# Nanobody substitutions against a Vibrio VRR-NUC domain-containing protein

Target, a VRR-NUC domain-containing protein from Vibrio: MNPYDIEKIAGKHVTMVGDKAKRKVREIETAECRAFYQWAQNTVIDDIMIADYLTHIPNEGKRGPKARKDFIEMGGTSGYADYVFDVARCGYHGLRIEMKAPEPYRSTISDAQKVMSEKLIKQGYLTVFPKGAEQAKQVIIEYMTGDL

Starting nanobody binder, numbered sequentially rather than by an antibody scheme: QVQLQESGGGLVQAGGSLRLSCAASGRTSLIQVMGWFRKAPGKEREFVAAINLNDDSIYYADSVKGRFAFSRDNAKNTVYLQMNSLKPEDTAVYYCVAARNVGLYYDDEDEYDYWGQGTQVTVSS

In silico complex, binder last:
């Protein structure tokens, strides 16, 4: 028996585990986003209230066919960052932030996210994929206070 | 302000191995790519390898593929280049590099914001 034949039999089990893991990762990412924004609402750096320039892009699908149709028809873009941070620093026009689950959770950067990141980089944005709210906070702090 | 410190260079016989290390310090939370370039006398700097720290994808120059292996520790501040089956053509100063953005072309030196001082690797016949 080839070890990879076990994957074929276990593929049904792995698929069920993988689906639950993906749902868990998305739930964790959402919680991290909430913590990150709560921090931003309470944080002033360089006389700037961080939340004043940080906005969430609602790329998560809403339930219901009407909301999905509106998203698509109004130009909702697959792979666009979770957050826009519109404070210019060190030659960048701002940050584009895609929140990922913190360690030890594995999360991926999708092909759509990579393509969008490349486009934004060409237009002078800094695109980042912090693993969790703590990394996202540190990114903002270093961006706001660092000489990049 | 990011400082990159290379170590592990030296003299080795052809067919031998060396392991290069690069430690990043300073404001490292914005670093998303780390890599290596090398400069041999009389040649232009050339790309060796890079890792995307977000997803651990690794890219190698064709000339080192299969012989060199890139890795990092659990902290994303230190990366390693294991160099096996070394050839005299691998003789160069090896530079650790880092980038804030994940660029389009890993082999484009203009994509990298930070450069180390370099460490000499010499492979004798």
């Amino acid at each position: 028996m080839n070890p990879y034949d076990i994957e074929k039999i276990a593929g049904k089990h792995v698929t069920m585990v993988g689906d639950k893991a993906k749902r868990k990762v998305r739930e964790i990412e959402t919680a991290e986003c909430r913590a990150f924004y709560q921090w931003a609402q309470n944080t002033v750096i360089d006389d700037i209230m961080i939340a004043d320039y940080l906005t969430h892009i609602p790329n998560e699908g809403k339930r219901g066919p009407k909301a999905r149709k509106d998203f698509i028809e109004m130009g909702g873009t697959s792979g666009y960052a979770d957050y826009v941070f519109d404070v210019a620093r060190c030659g960048y026009h701002g940050l584009r932030i895609e929140m990922k689950a913190p360690e030890p959770y594995r999360s991926t950067i999708s092909d759509a996210q990579k393509v969008m990141s490349e486009k934004l980089i060409k237009q002078g944005y800094l695109t980042v994929f912090p693993k969790g709210a703590e990394q996202a906070k540190q990114v903002i702090i270093e961006y706001m206070t660092g000489d990049l | 302000q990011v400082q990159l410190q290379e170590s592990g260079g030296g003299l080795v016989q052809a067919g031998g191995s060396l392991r290069l290390s690069c430690a990043a310090s300073g404001r490292t939370s914005l670093i998303q790519v780390m890599g290596w370039f090398r400069k041999a006398p009389g040649k232009e700097r050339e790309f060796v390898a890079a890792i995307n720290l977000n997803d651990d994808s690794i890219y190698y120059a064709d000339s080192v593929k299969g012989r060199f292996a890139f890795s990092r520790d659990n902290a994303k501040n230190t990366v390693y280049l294991q160099m096996n089956s070394l050839k005299p053509e691998d003789t160069a100063v090896y530079y650790c590099v880092a980038a804030r953005n994940v660029g389009l072309y890993y082999d484009d030196e203009d994509e990298y914001d930070y450069w180390g001082q370099g460490t000499q690797v010499t492979v004798s016949s």

All structures here are computed, so every effect on binding is a prediction, not a measurement.

## CDR1 and neighbouring loops

Binder Gln32 in CDR1 hydrogen-bonds to the backbone of target Thr127 and rests against Val128. Does Gln32Ile enhance binding?

Prediction: No, it greatly reduces binding, and the mutant has no reliable pose. Isoleucine's side chain cannot hydrogen-bond, so an anchor to the target's strand is probably lost.

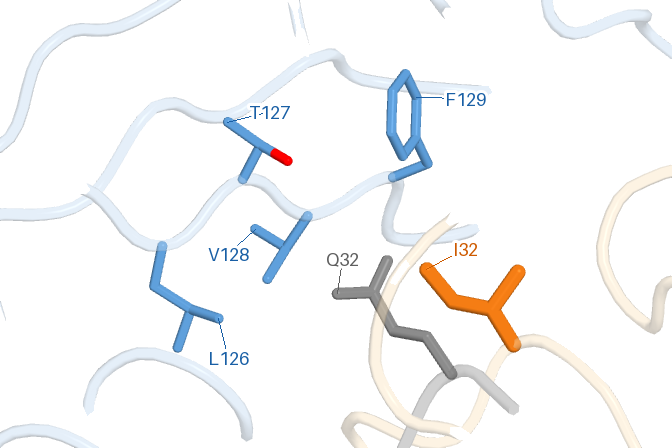
Gln32Ile near target Thr127 and Val128, with the old side chain gray, the new one orange and target residues blue. In every panel, a dashed line is a polar contact in that particular model; the text goes by what most predictions agree on, which may be fewer bonds.

Binder Leu30 in CDR1 lies against target Val139, Glu142 and Leu148. Is Leu30Arg a good or bad idea for binding?

Prediction: Bad idea; binding drops sharply, with no dependable placement. Leucine likely fits this largely nonpolar patch in a way that long, charged arginine cannot.

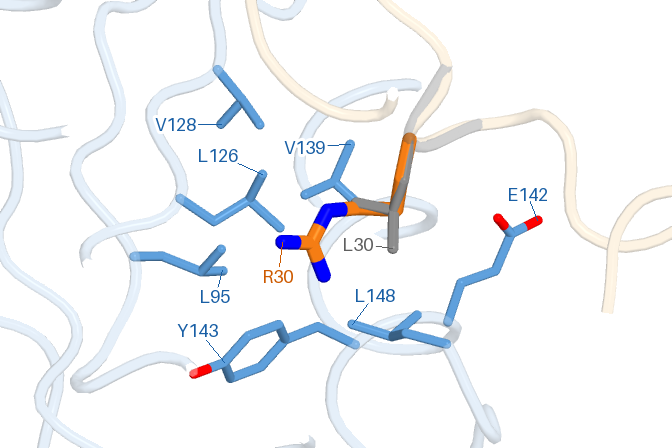
Leu30Arg, overlaid on the earlier pose, near target Val139, Glu142 and Leu148.

Binder Ser29 in CDR1 touches target Gln138 and hydrogen-bonds to Glu142 through both backbone and side chain. Leu53 in CDR2 grazes target Lys131, and Val102 in CDR3 grazes Ile121. Is the Ser29Arg, Leu53Met, Val102Tyr mutant a weaker or stronger partner?

Prediction: Weaker, it appears, and its pose is uncertain. Arginine may be too large for serine's place against the helix, but any of the three could be responsible.

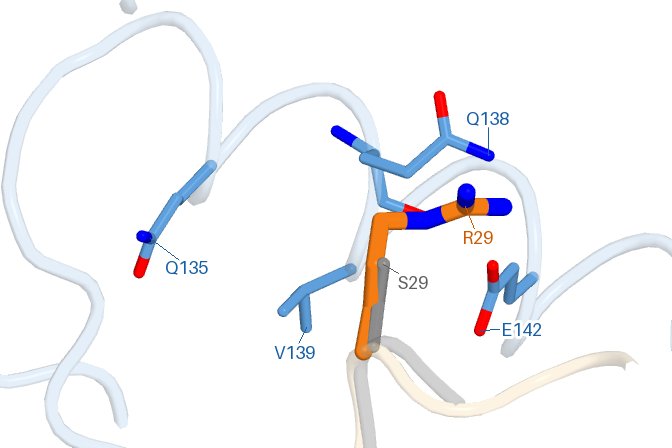
Ser29Arg, overlaid on the earlier pose, near target Gln138 and Glu142.

Binder Arg27 in CDR1 contacts target Glu142 and Gly146 and hydrogen-bonds to Thr145. Leu53 skims target Lys131, and Tyr114 in CDR3 skims Leu148. Do Arg27Val, Leu53Ala and Tyr114Phe together enhance binding?

Prediction: No, they reduce it, and no clear pose emerges. Valine lacks arginine's reach and hydrogen-bond donors, a plausible cause that this combination cannot isolate.

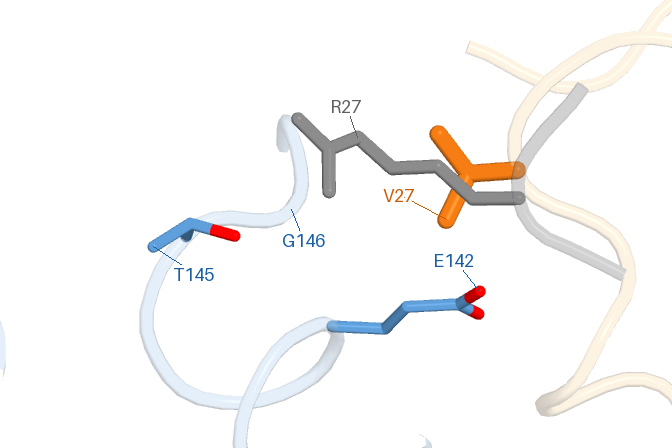
Arg27Val near target Glu142, Thr145 and Gly146.

## The target's strand and the loop around Ile109

Binder Asn101 in CDR3 touches target Ile121 and Leu126 and hydrogen-bonds to the backbone of Tyr125 and Thr127. Asn101Pro: good idea or bad?

Prediction: Good idea; affinity rises greatly, and this becomes the best design so far. Proline keeps both nonpolar contacts but gives up the hydrogen bonds. In CDR1, Arg27 and Thr28 gain hydrogen bonds to target Thr145 and Glu142 respectively, while Leu30 leaves Val139 and Glu142. Proline may hold CDR3 in a favorable shape, since the local contacts alone do not explain the gain.

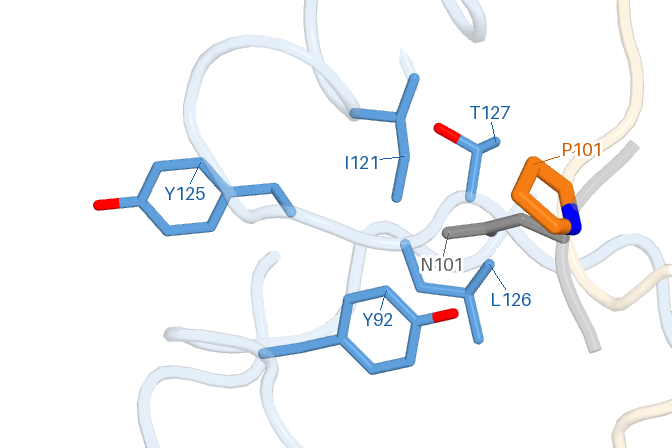
Asn101Pro near target Ile121, Tyr125, Leu126 and Thr127.

Binder Asp55 in CDR2 sits against target Thr108 and Ile109 and hydrogen-bonds to the Ile109 backbone. Added to the Pro101 design, does Asp55Lys make a weaker or stronger partner?

Prediction: Much weaker, it appears, with no trustworthy pose. Aspartate can accept a hydrogen bond from a backbone NH; lysine's side chain cannot, which probably matters here.

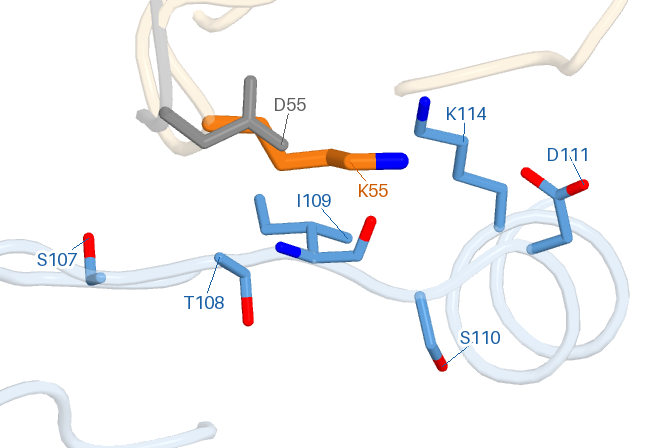
Asp55Lys, overlaid on the earlier pose, near target Thr108 and Ile109.

Does Asp55Ser, a small polar substitution at the same contact with target Thr108 and Ile109, enhance binding?

Prediction: No, it sharply reduces binding, and the placement is again uncertain. A hydroxyl seemingly lacks the reach or charge to replace the carboxylate.

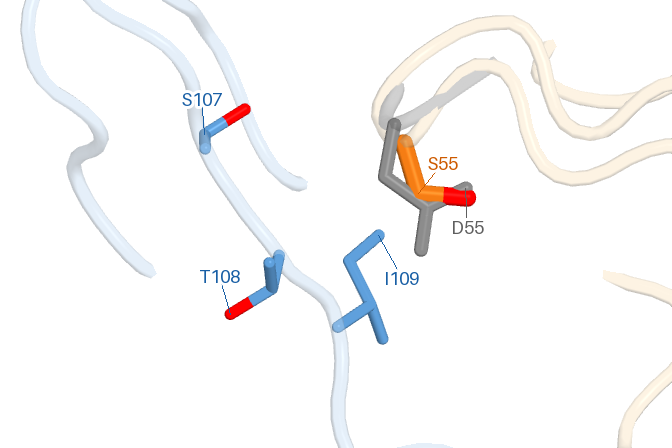
Asp55Ser, overlaid on the earlier pose, near target Ser107, Thr108 and Ile109.

Binder Gln32 now hydrogen-bonds to the backbone of both target Thr127 and Phe129. Pro101 touches target Ile121 and Leu126, while Asp107 in CDR3 has no lasting contact. Is combining Gln32Met, Pro101Ala and Asp107Tyr a good idea?

Prediction: Bad idea; binding drops steeply, without a settled pose. Losing glutamine's amide or proline's rigidity could each hurt, and Tyr107's part is unknown.

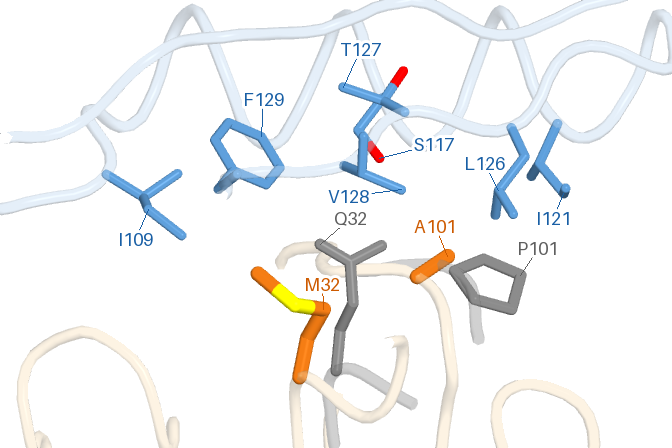
Gln32Met and Pro101Ala near target Ile121, Leu126, Thr127 and Phe129.

In the best design so far, binder Leu30 leans on target Tyr143. Is the Leu30Ile mutant a weaker or stronger partner?

Prediction: Far weaker, it appears, with no reliable placement. Isoleucine is equally hydrophobic but branches nearer the backbone, suggesting that this site selects for shape.

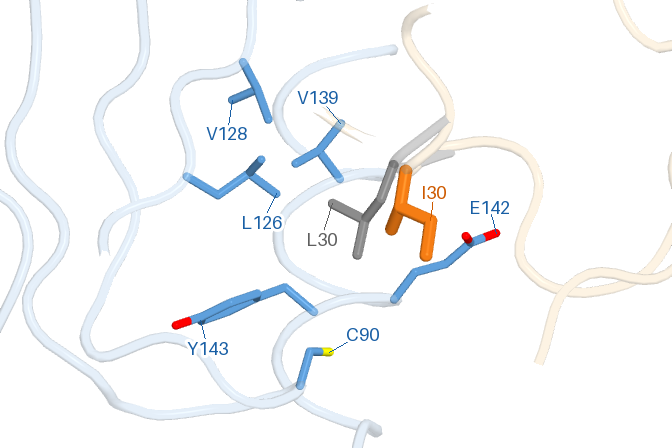
Leu30Ile, overlaid on the earlier pose, near target Val139 and Tyr143.

## The surface around target Glu118

Binder Gly103 in CDR3 only brushes target Lys114 and Glu118. Does Gly103Phe enhance binding?

Prediction: Yes, it does, making this the best design so far. Phe103 settles against target Glu118, although binder Leu104 loses contact with Lys114. The ring probably covers helix surface that glycine leaves exposed.

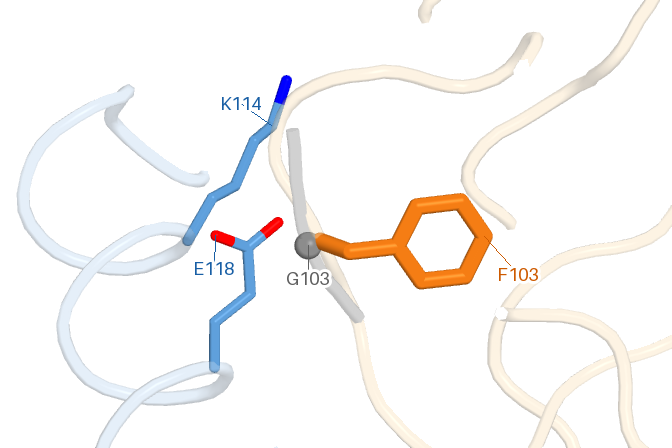
Gly103Phe near target Lys114 and Glu118.

With Pro101 and Phe103 in place, binder Asp55 still contacts target Thr108 and bonds to the Ile109 backbone. Asp55Val: good idea or bad?

Prediction: Bad idea; binding falls heavily and the pose is unresolved. Valine is compact but offers no hydrogen-bond acceptor, again pointing to the carboxylate.

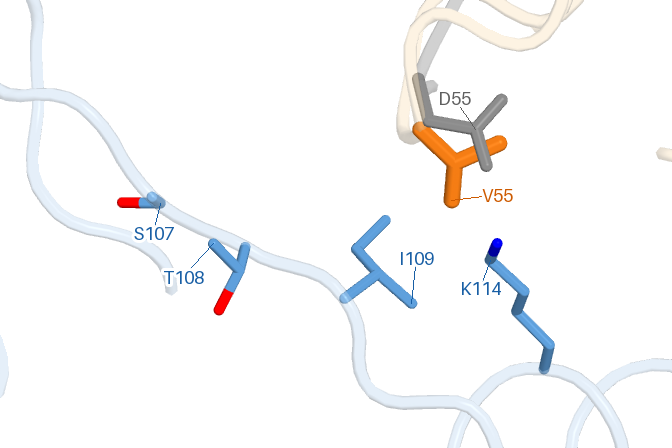
Asp55Val near target Thr108, Ile109 and Lys114.

The backbone of binder Thr28 in CDR1 bonds to target Glu142. Asn54 in CDR2 touches target Ile109 and Phe129, and its backbone bonds to Ser107 and Lys131. Glu111 in CDR3 lies near the like-charged target Glu118. Is the Thr28Ile, Asn54Gln, Glu111Lys mutant a weaker or stronger partner?

Prediction: Stronger, it appears, and all three substitutions join the best design so far. Ile28 retains its backbone bond, while Gln54 keeps the packing but loses both hydrogen bonds. Lys111 forms a salt bridge with target Glu118, and binder Asp56 gains one with Lys131. Turning repulsion into attraction is an appealing explanation, but no substitution is tested alone.

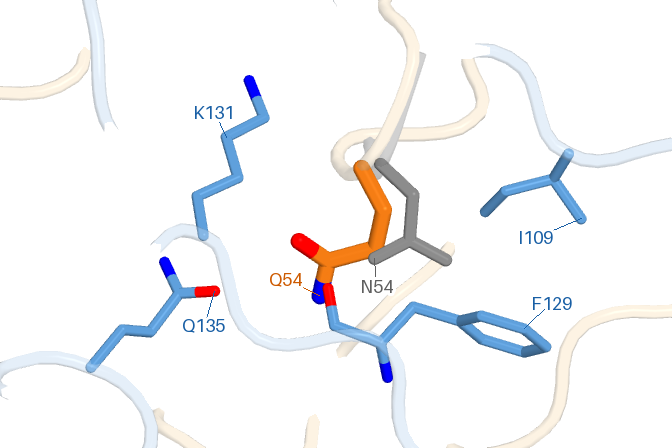
Asn54Gln near target Ile109, Phe129 and Lys131.

## Contacts across the three CDRs

Binder Gln32 bonds to the backbone of target Thr127 and Phe129, Phe103 rests on Glu118, and Tyr106 in CDR3 grazes Lys114. Do Gln32His, Phe103Tyr and Tyr106Ile enhance binding?

Prediction: No, they greatly reduce it. His32 touches target Val128 and Phe129 but makes neither hydrogen bond. Tyr103 reaches target Ile109, Lys114, Ser117 and Phe129 and bonds to Glu118 and the Thr127 backbone. Ile106 makes no stable contact, and binder Asp56 loses its salt bridge. Tyrosine's added contacts may fail to offset these losses, though blame cannot be assigned.

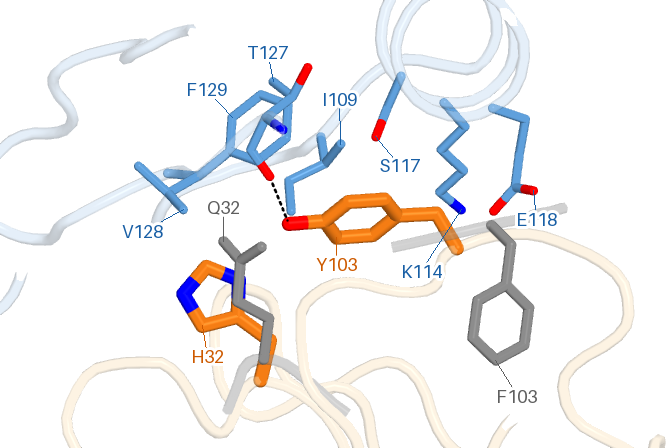
Phe103Tyr and Gln32His near target Glu118, Thr127, Val128 and Phe129.

Binder Ser29 touches target Gln138 and Val139 and bonds twice to Glu142. Asp55 bonds to the target's Ile109 backbone, and Tyr59 in CDR2 to Lys114. Are Ser29Ala, Asp55Pro and Tyr59Val a good idea together?

Prediction: Bad idea; binding drops. Ala29 keeps only its packing and backbone bond with target Glu142, Pro55 merely rests along Ser107 to Ile109, and Val59 loses touch. Each gives up a side-chain hydrogen bond and Asp56's salt bridge disappears, so the cost may be shared.

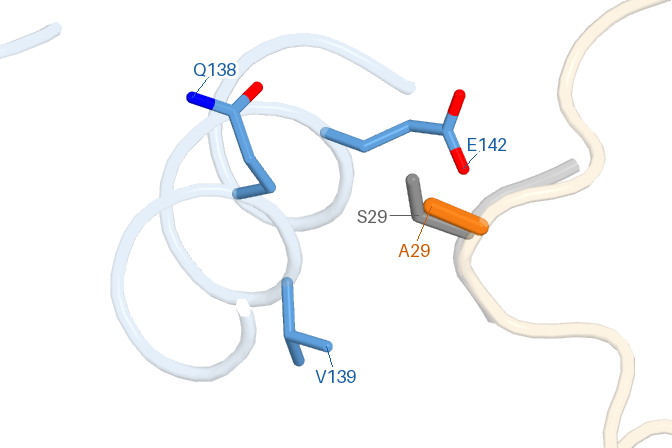
Ser29Ala near target Gln138, Val139 and Glu142.

Binder Asp55 grips target Thr108 and Ile109, Ala99 in CDR3 has no regular contact, and Phe103 lies on Glu118. Is the Asp55Ser, Ala99Arg, Phe103Gly mutant a weaker or stronger partner?

Prediction: Weaker, it appears. Ser55 touches target Ile109 without a hydrogen bond, Arg99 finds no partner, and Gly103 only skims the helix. Binder Lys111 also loses its salt bridge. The decline fits the earlier single substitutions at 55 and 103.

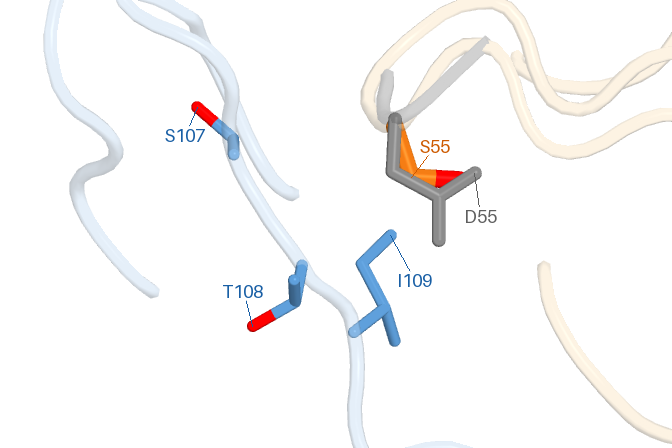
Asp55Ser near target Ser107, Thr108 and Ile109.

## The whole interface

The best design overall carries Thr28Ile, Asn54Gln, Asn101Pro, Gly103Phe and Glu111Lys. It is predicted to bind far better than the starting nanobody, through a confidently modeled interface.

Its sequence: QVQLQESGGGLVQAGGSLRLSCAASGRISLIQVMGWFRKAPGKEREFVAAINLQDDSIYYADSVKGRFAFSRDNAKNTVYLQMNSLKPEDTAVYYCVAARPVFLYYDDEDKYDYWGQGTQVTVSS

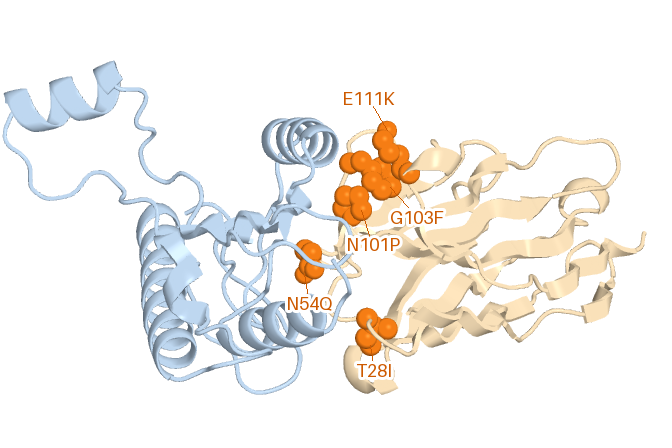
The final complex, target pale blue and binder pale orange, with side chains that differ from the start as orange spheres.

The predictions favor a binder with glutamine at 32 to hydrogen-bond to the target's strand, aspartate at 55 for the Ile109 backbone, and leucine at 30 against Tyr143. In CDR3 they favor rigid proline at 101 beside target Leu126 and a phenyl ring at 103 against Glu118.

With support only from combined substitutions, they also favor a positive charge at binder position 111 facing target Glu118, and hydrogen-bonding side chains at 27, 29 and 59 for target Thr145, Glu142 and Lys114. They advise against trading these polar anchors for nonpolar packing, and against assuming that a similar residue will do, as with isoleucine at 30 or serine at 55.